# Side-chain edits in a minibinder against the USG-1 protein homolog

A loop phenylalanine, with a second directly beside it, marks the site considered here on the USG-1 protein homolog (usg) of Azotobacter vinelandii. The binder is a helical protein of 97 residues.

Target sequence: MSPAIDIAIVGATGTVGAAIVEILEERDFPVGQLHLLASPASAGKSVSFKGRNLRVKSIEAFDFAQVRLVFFAAGQAVTRQYASQARAAGCMLVDLSGALPLQQAPRVVAEVNPQVLEKLEAPCQVTSPASQVVALALALAPLRPLVRWRHLGVTACLPVSSLGREGVAELARQTTELLNGRPPKPRFFDRQIAFNLLGRVGDSDTAGHTGLERRLVEESRQVLDAPELKISVTCLMAPVFFGDSLSLAVQASQAIDPSAVRAALERAPGLELIEPDDCPTVIGDAVGQDVAYVGRVRTGVDDACELDLWIASDNVRKGSALNAVQLAELLIKQGR

Starting binder sequence: SEDQVMELFYRALRIWFIAFRLMRQGDKEGAIKKLEEAKKIFEEIKRLNPDDPEIKELVKKIDELIEEVKRGDPNALEKVEELLTELFRILYELEES

Modelled complex:
């Protein structure tokens, strides 16, 4: 039985932050005092936790010496602004934003590379990686021992919730506008997202890659312990509210045995392999679940050295809040 | 405030999709739990908009749906789908106001 620890959740009013509160309760995490933090505009809201009503506080006045563990579930700017202060107060940090450098706060997926946590110097800093990296790592890590990989191709179909509530609001509004025969007026996106696909998420650099695409490359290499792996990523915005959908293409040096792949996927923690004649969907399978779903496992049309597969995963729960709580559970189990 | 109402609405929308999946899977108890969570959020939206007849009617329809699910009404799944359309309409009007 682990002793109770005092916790702060930064970004507690957002979708991911609220999911962290819910999961802490569901899993009976040994929570001492729970401090819910947000911007001054969101302060004062009430959140239920274990039958108690907790008031959301402004992060600006918060003294991090009061807590042992901090979840950063807000944007990168917030993590950059407050992480040093929390670390100086001796807090363990679980960042979900990706703002902290890879060497300072390594990316960890609980079922994939938990041993990384054992090597961290106190006070520990760890990052729950991008939700798409959580999903792909759960599916690909079990396959790493089977063959030598040369290349990984990723097409990630992101839900509008990955951009926060403004993205969700705009998809809902544009959908309603179009169904009521009114012209959509983009306010958050620069164009119509309803009934459309946007082949880029965020601004491109001079080489044509977005920050998120570069993040997925860097984080996937670290989580899979594959620093030489060549990775191609396209992130697109799909007109979907919740859930990541990924197309993965693995190119290996040797012919891939699909039976061995399916056997490895069936045993993989945090993952569910869908029936061979089916395909997982975010709404039908993944949203609200503690596992990522994989299907459409097959070799290439003309290449026995290629493996193609499809993933559906909850970007809010398994891809974000749940992995972050699992990292915290591992840290306290190790006496950290 | 309008920002508070919109935030509550988007949290409820996610819970609604989860409830829908649970109903399709035949998980009656799980679906009821999620619908009760959504109802609590819409009661808060109603408190913030006490004179809005569409929000008031929506909360009433959610109560009716919960009772239909408890009774095992075969039409409950279709009603969840119809209420989703209503949720989008209400969201649209709140953003336009």
């Amino acid at each position: 039985m682990s002793p109770a620890i005092d916790i702060a959740i930064v970004g507690a009013t957002g979708t991911v932050g609220a999911a962290i509160v819910e999961i802490l309760e569901e899993r009976d995490f040994p929570v001492g005092q729970l401090h819910l933090l947000a911007s001054p505009a969101s302060a004062g809201k009430s959140v239920s936790f274990k039958g108690r009503n907790l008031r959301v506080k402004s992060i600006e006045a918060f003294d991090f010496a009061q807590v042992r563990l901090v979840f950063f579930a807000a944007g990168q700017a917030v993590t950059r602004q407050y992480a040093s202060q929390a670390r100086a107060a001796g807090c363990m940090l679980v960042d979900l934003s990706g703002a902290l450098p890879l060497q300072q706060a390594p990316r960890v997926v609980a079922e994939v590379n938990p041993q990384v946590l054992e090597k961290l110097e106190a006070p520990c800093q760890v990052t729950s990686p991008a939700s798409q990296v959580v999903a792909l790592a759960l599916a690909l890590a079990p396959l790493r021992p089977l063959v030598r990989w040369r290349h990984l191709g990723v097409t990630a179909c992101l839900p509008v919730s990955s951009l926060g509530r403004e993205g969700v609001a705009e998809l809902a509004r544009q959908t309603t506008e179009l169904l009521n025969g009114r012209p959509p007026k983009p306010r958050f996106f620069d164009r119509q997202i309803a009934f459309n696909l946007l082949g880029r998420v965020g601004d491109s650099d001079t080489a044509g890659h977005t920050g998120l695409e570069r993040r997925l490359v860097e984080e996937s290499r670290q989580v899979l312990d594959a620093p030489e792996l060549k990775i191609s990523v396209t992130c697109l915005m799909a007109p979907v509210f919740f859930g990541d959908s990924l197309s993965l293409a693995v190119q290996a040096s040797q012919a891939i045995d699909p039976s061995a792949v399916r056997a490895a996927l069936e045993r993989a923690p945090g993952l569910e392999l869908i029936e061979p004649d089916d395909c997982p969907t975010v709404i039908g399978d993944a949203v609200g679940q503690d596992v990522a779903y994989v299907g459409r496992v097959r070799t290439g049309v003309d290449d026995a050295c290629e493996l193609d597969l499809w993933i559906a995963s909850d970007n809010v729960r398994k891809g974000s809040a749940l992995n972050a709580v699992q990292l915290a559970e591992l840290l306290i189990k190790q006496g950290r | 405030s309008e920002d508070q109402v919109m935030e509550l609405f988007y949290r409820a929308l996610r819970i609604w999709f989860i409830a829908f999946r649970l109903m399709r899977q035949g998980d009656k108890e799980g679906a009821i739990k999620k619908l009760e969570e959504a109802k609590k959020i819409f009661e808060e939206i109603k408190r913030l908009n006490p004179d809005d007849p569409e929000i008031k009617e929506l909360v009433k329809k959610i109560d009716e749906l919960i009772e239909e699910v408890k009774r095992g009404d075969p039409n409950a799944l279709e009603k969840v789908e119809e209420l989703l359309t209503e949720l989008f309409r209400i969201l649209y009007e709140l953003e336009e106001s």

Besides this pair, F241 and F242, the site includes a target helix spanning R165 to N180 and a loop from I283 to Q289. Every structure here is computed and every binding outcome inferred from such structures, with nothing measured. The starting binder, which the model cannot place reliably on the target, is the first working design.

Design 1. Per the model, L91F with E95M probably boosts affinity by a large margin. The binder now adopts a defined position, with F91 of its helix 4 lying against target A169 and A172, while M95 makes no lasting contact. The small alanines plausibly leave room for a broad aromatic ring, although this design does not separate the two edits. Both are carried forward.

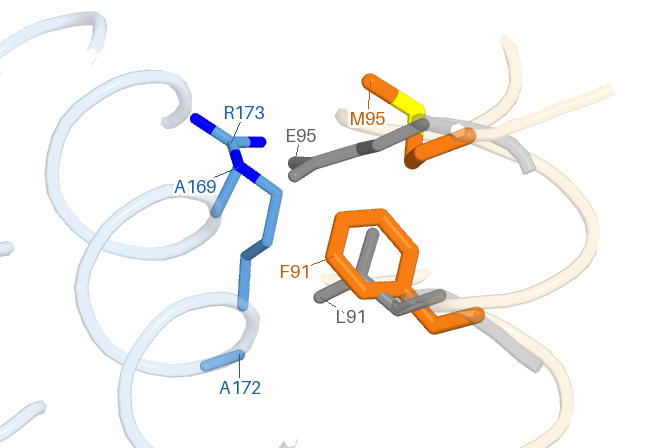
L91F and E95M with target A169, A172 and R173, showing old side chains in gray, new ones in orange and target residues in blue. Dashes in these pictures mark polar contacts in a single prediction; a bond that most other predictions lack is treated as absent in the text.

Design 2. The variant with L83F, R89E and F91L is predicted to bind far less tightly than the working design, which is retained. It can no longer be placed with confidence. Of the replaced residues, only F91 touches the target, so removing its ring from A169 and A172 is the likeliest cause, though the other edits may contribute.

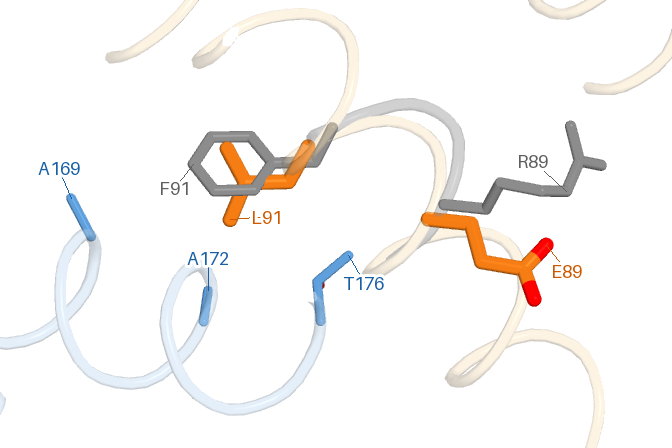
F91L and R89E with target A169, A172 and T176.

Design 3. For T85Y with M95E, the computed call is slightly weakened binding, and neither is kept. Binder position 85 has no stable target contact before or after. E95, unlike the methionine, forms salt bridges with target R173 and R187, while binder E96 loses its bridge to R187. New bridges also appear on helix 1, so the contacts do not readily explain the decline.

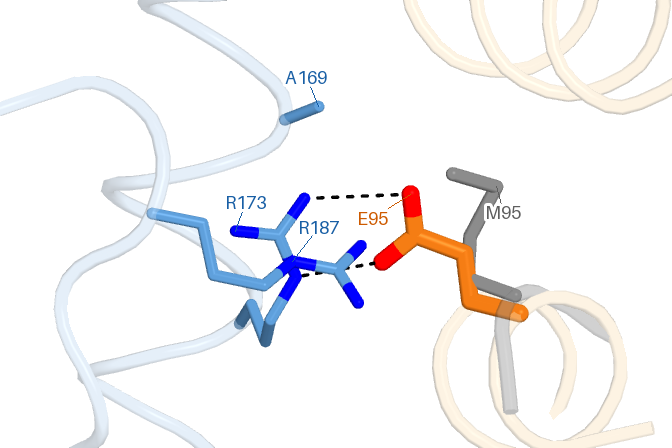
M95E with target A169, R173 and R187.

Design 4. The combination of F17M, I18L and F88I is predicted to be strongly detrimental to binding and is discarded. In the working design, F17 rests on target F241, F242 and I283, I18 on V287 and G288, and F88 on A172 and F241. The variant has no reliable placement, although every replacement is hydrophobic. Shape therefore seems to matter, perhaps especially the aromatic rings around target F241, but no single edit can be blamed.

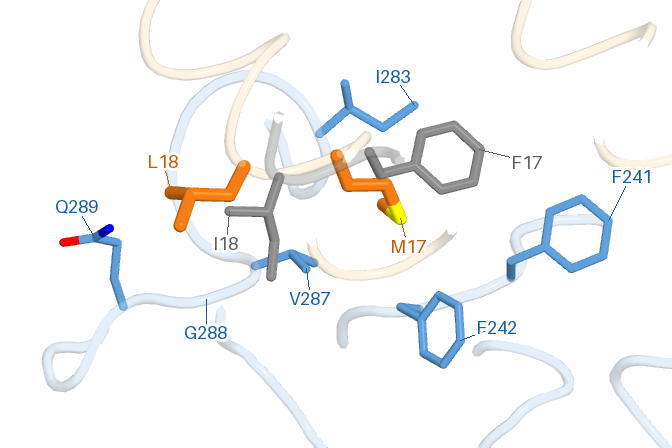
F17M and I18L with target F241, F242, I283 and V287 to Q289.

Design 5. In modelled binding, the D51S variant is essentially unchanged. Neither aspartate nor serine engages the target from this binder loop, which fits the indifference to losing a charge. The working design keeps D51.

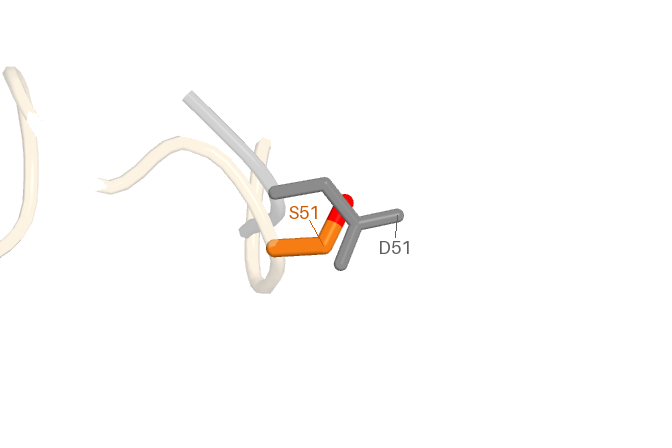
D51S, with no target residue near enough to be drawn.

Design 6. Per the model, V5L with M95E probably does not alter affinity, and neither is kept. Position 5 of binder helix 1 makes no persistent contact with either side chain. E95 gains a salt bridge to target R173, binder F88 gains contact with T175, and binder F91 loses contact with A172. As in design 3, the E95 bridge comes without a net benefit, possibly because exposed charges are already well solvated.

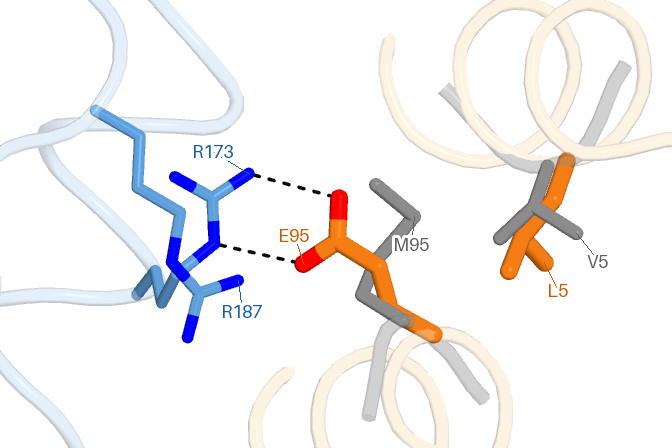
M95E and V5L with target R173 and R187.

Design 7. The variant with I45F and R89E is expected to bind slightly more tightly than the working design, and both edits are adopted. Neither position 45 in helix 2 nor position 89 in helix 4 holds a target contact, before or after. An effect on the binder's internal packing or overall charge is possible, but the contacts offer no explanation.

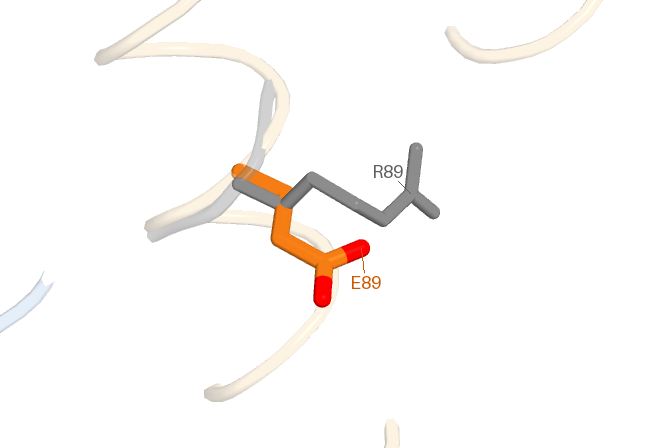
R89E, with no target residue close enough to show.

Design 8. For R14N, the computed call is weakened binding, so R14 stays. From binder helix 1, the arginine lies against target F242 and V316 and forms a salt bridge with D314. Asparagine keeps only the F242 contact. Being short and neutral, it presumably cannot replace either the long nonpolar stem or the charged tip.

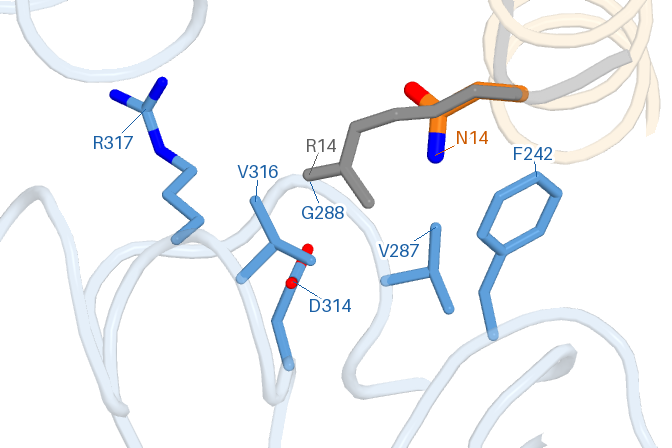
R14N with nearby target residues including F242, D314 and V316.

Design 9. For binding to the target, E7M with F45I is predicted to be neutral, and neither is kept. In helix 1, E7 touches target R165, whereas M7 reaches T15 as well. Binder D3 gains salt bridges to target K45 and R165 but also approaches the like-charged E166. Position 45 remains out of steady contact.

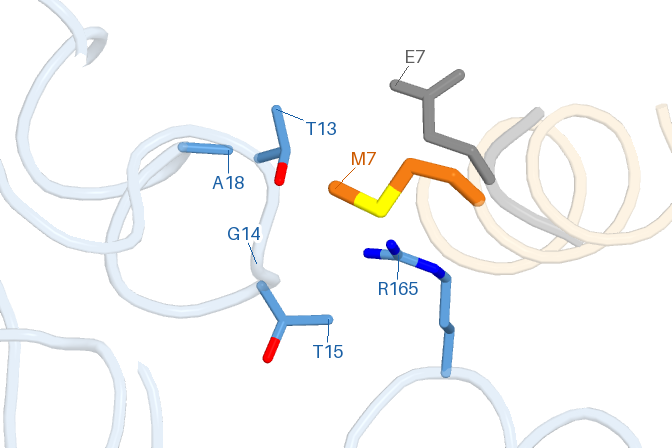
E7M with target T13, G14, T15, A18 and R165.

Design 10. In modelled binding, the variant with E7M alone is unchanged and is set aside. The added contact with target T15 and the binder D3 bridges recur, so these appear insufficient for a gain. The resemblance to design 9 also suggests that the choice between isoleucine and phenylalanine at position 45 matters little.

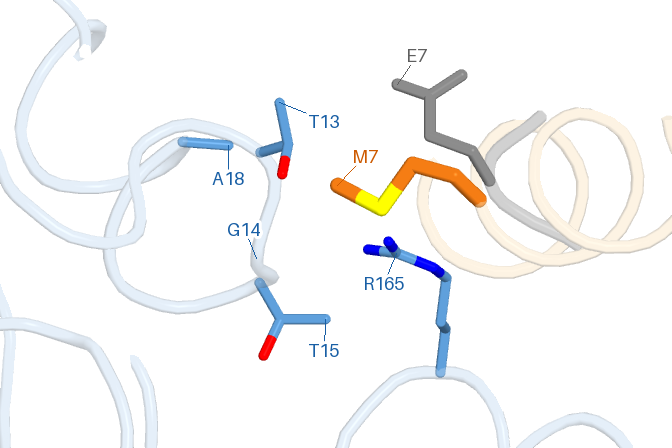
E7M beside target T13 to T15, A18 and R165.

Design 11. Per the model, E7M with A12F probably leaves affinity as it is. M7 again meets target T15 and R165, while binder position 12 has no consistent contact as alanine or phenylalanine. Extra aromatic bulk on helix 1 apparently adds little where it misses the target. The working design stands.

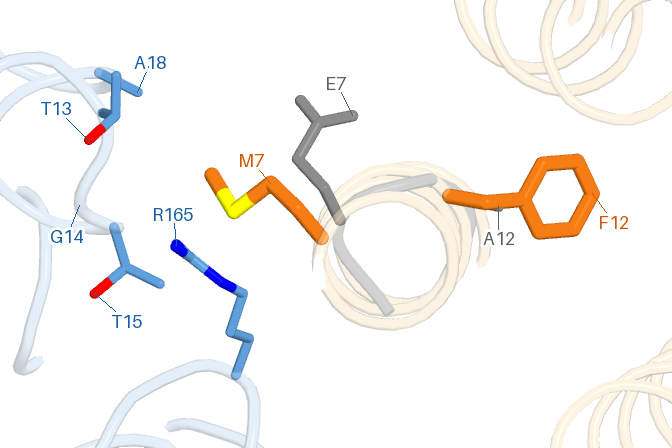
E7M and A12F with target T13 to T15, A18 and R165.

Design 12. The variant with E7M and D52N is predicted to bind slightly more tightly and becomes the working design. M7 and D3 gain the same contacts as before. Binder R21 adds a hydrogen bond to the backbone of target I283 while losing packing against D285 and Q289. Comparison with design 10 points to D52N, at least alongside M7, but this loop position has no stable target contact in either form, so any effect is presumably indirect.

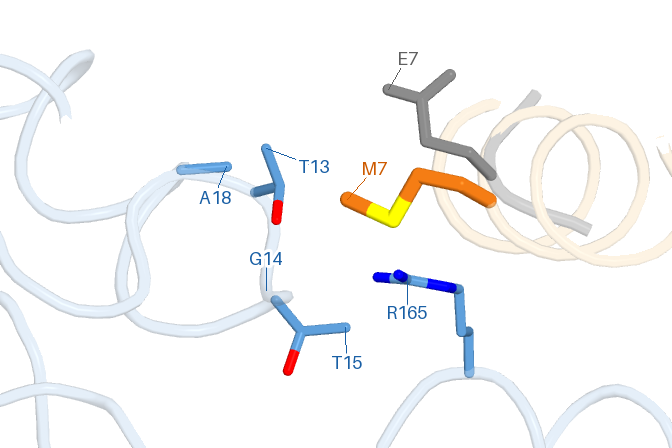
E7M near target T13, G14, T15, A18 and R165.

Design 13. For R21V, the computed call is weakened binding, and R21 is retained. This helix 1 arginine hydrogen-bonds to the backbone of target I283, D285 and V287 and lies against G284. Valine still touches I283, G284 and D285, but its side chain cannot donate hydrogen bonds, suggesting that this loop needs a polar partner. Binder M6 and M7 also lose contact with target R165.

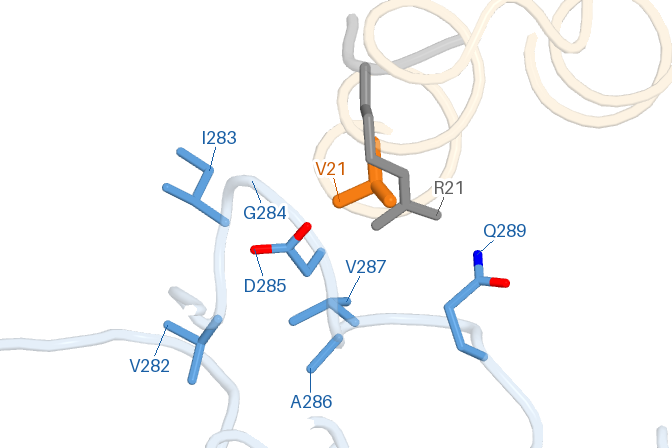
R21V with target V282 to V287 and Q289.

Design 14. For binding to the target, L13I is predicted to be neutral and is not adopted. In helix 1, leucine touches target F241 and F242, while isoleucine reaches only F242. The position seems to tolerate this change of shape, perhaps because binder F17 and F88 still cover F241.

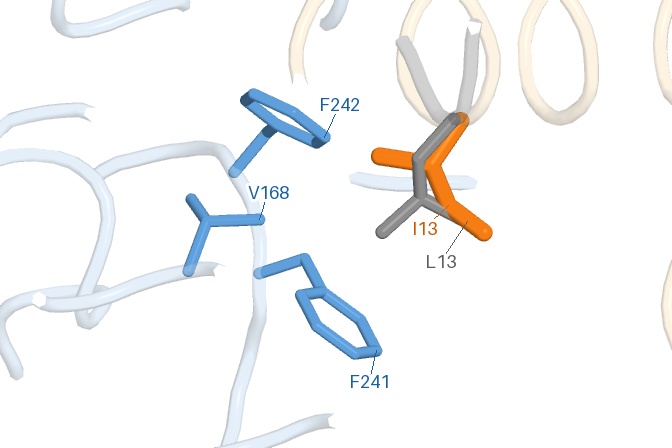
L13I with target V168, F241 and F242.

The best design overall is design 12, which carries E7M, I45F, D52N, R89E, L91F and E95M. Its interface is modelled with confidence, and its predicted binding is far better than that of the start.

Final binder sequence: SEDQVMMLFYRALRIWFIAFRLMRQGDKEGAIKKLEEAKKIFEEFKRLNPDNPEIKELVKKIDELIEEVKRGDPNALEKVEELLTELFEIFYELMES

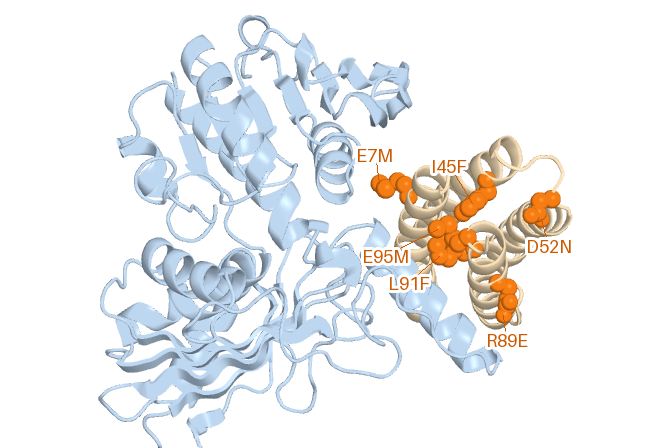
The final complex, with the target in pale blue, the binder in pale orange and side chains that differ from the start as orange spheres.

The predictions favor an aromatic-rich face on binder helices 1 and 4. F91 covers target A169 and A172, F17 and F88 meet target F241, and I18 rests on V287 and G288, although the evidence for each comes from combined edits. Position 13 accepts leucine or isoleucine against target F242, and position 7 accepts glutamate or methionine. Binder D3, M6, F9, Y10 and Y92 also line the interface, but their preferences are untested.

The predictions also favor two arginines, each supported by a single edit: binder R14 to pair with target D314, and binder R21 to hydrogen-bond to the target backbone between I283 and V287. They argue against short, neutral replacements for these arginines and, less directly, against aliphatic replacements for the interface phenylalanines. Extra salt bridges from binder positions 3 or 95 bring no evident gain in predicted affinity.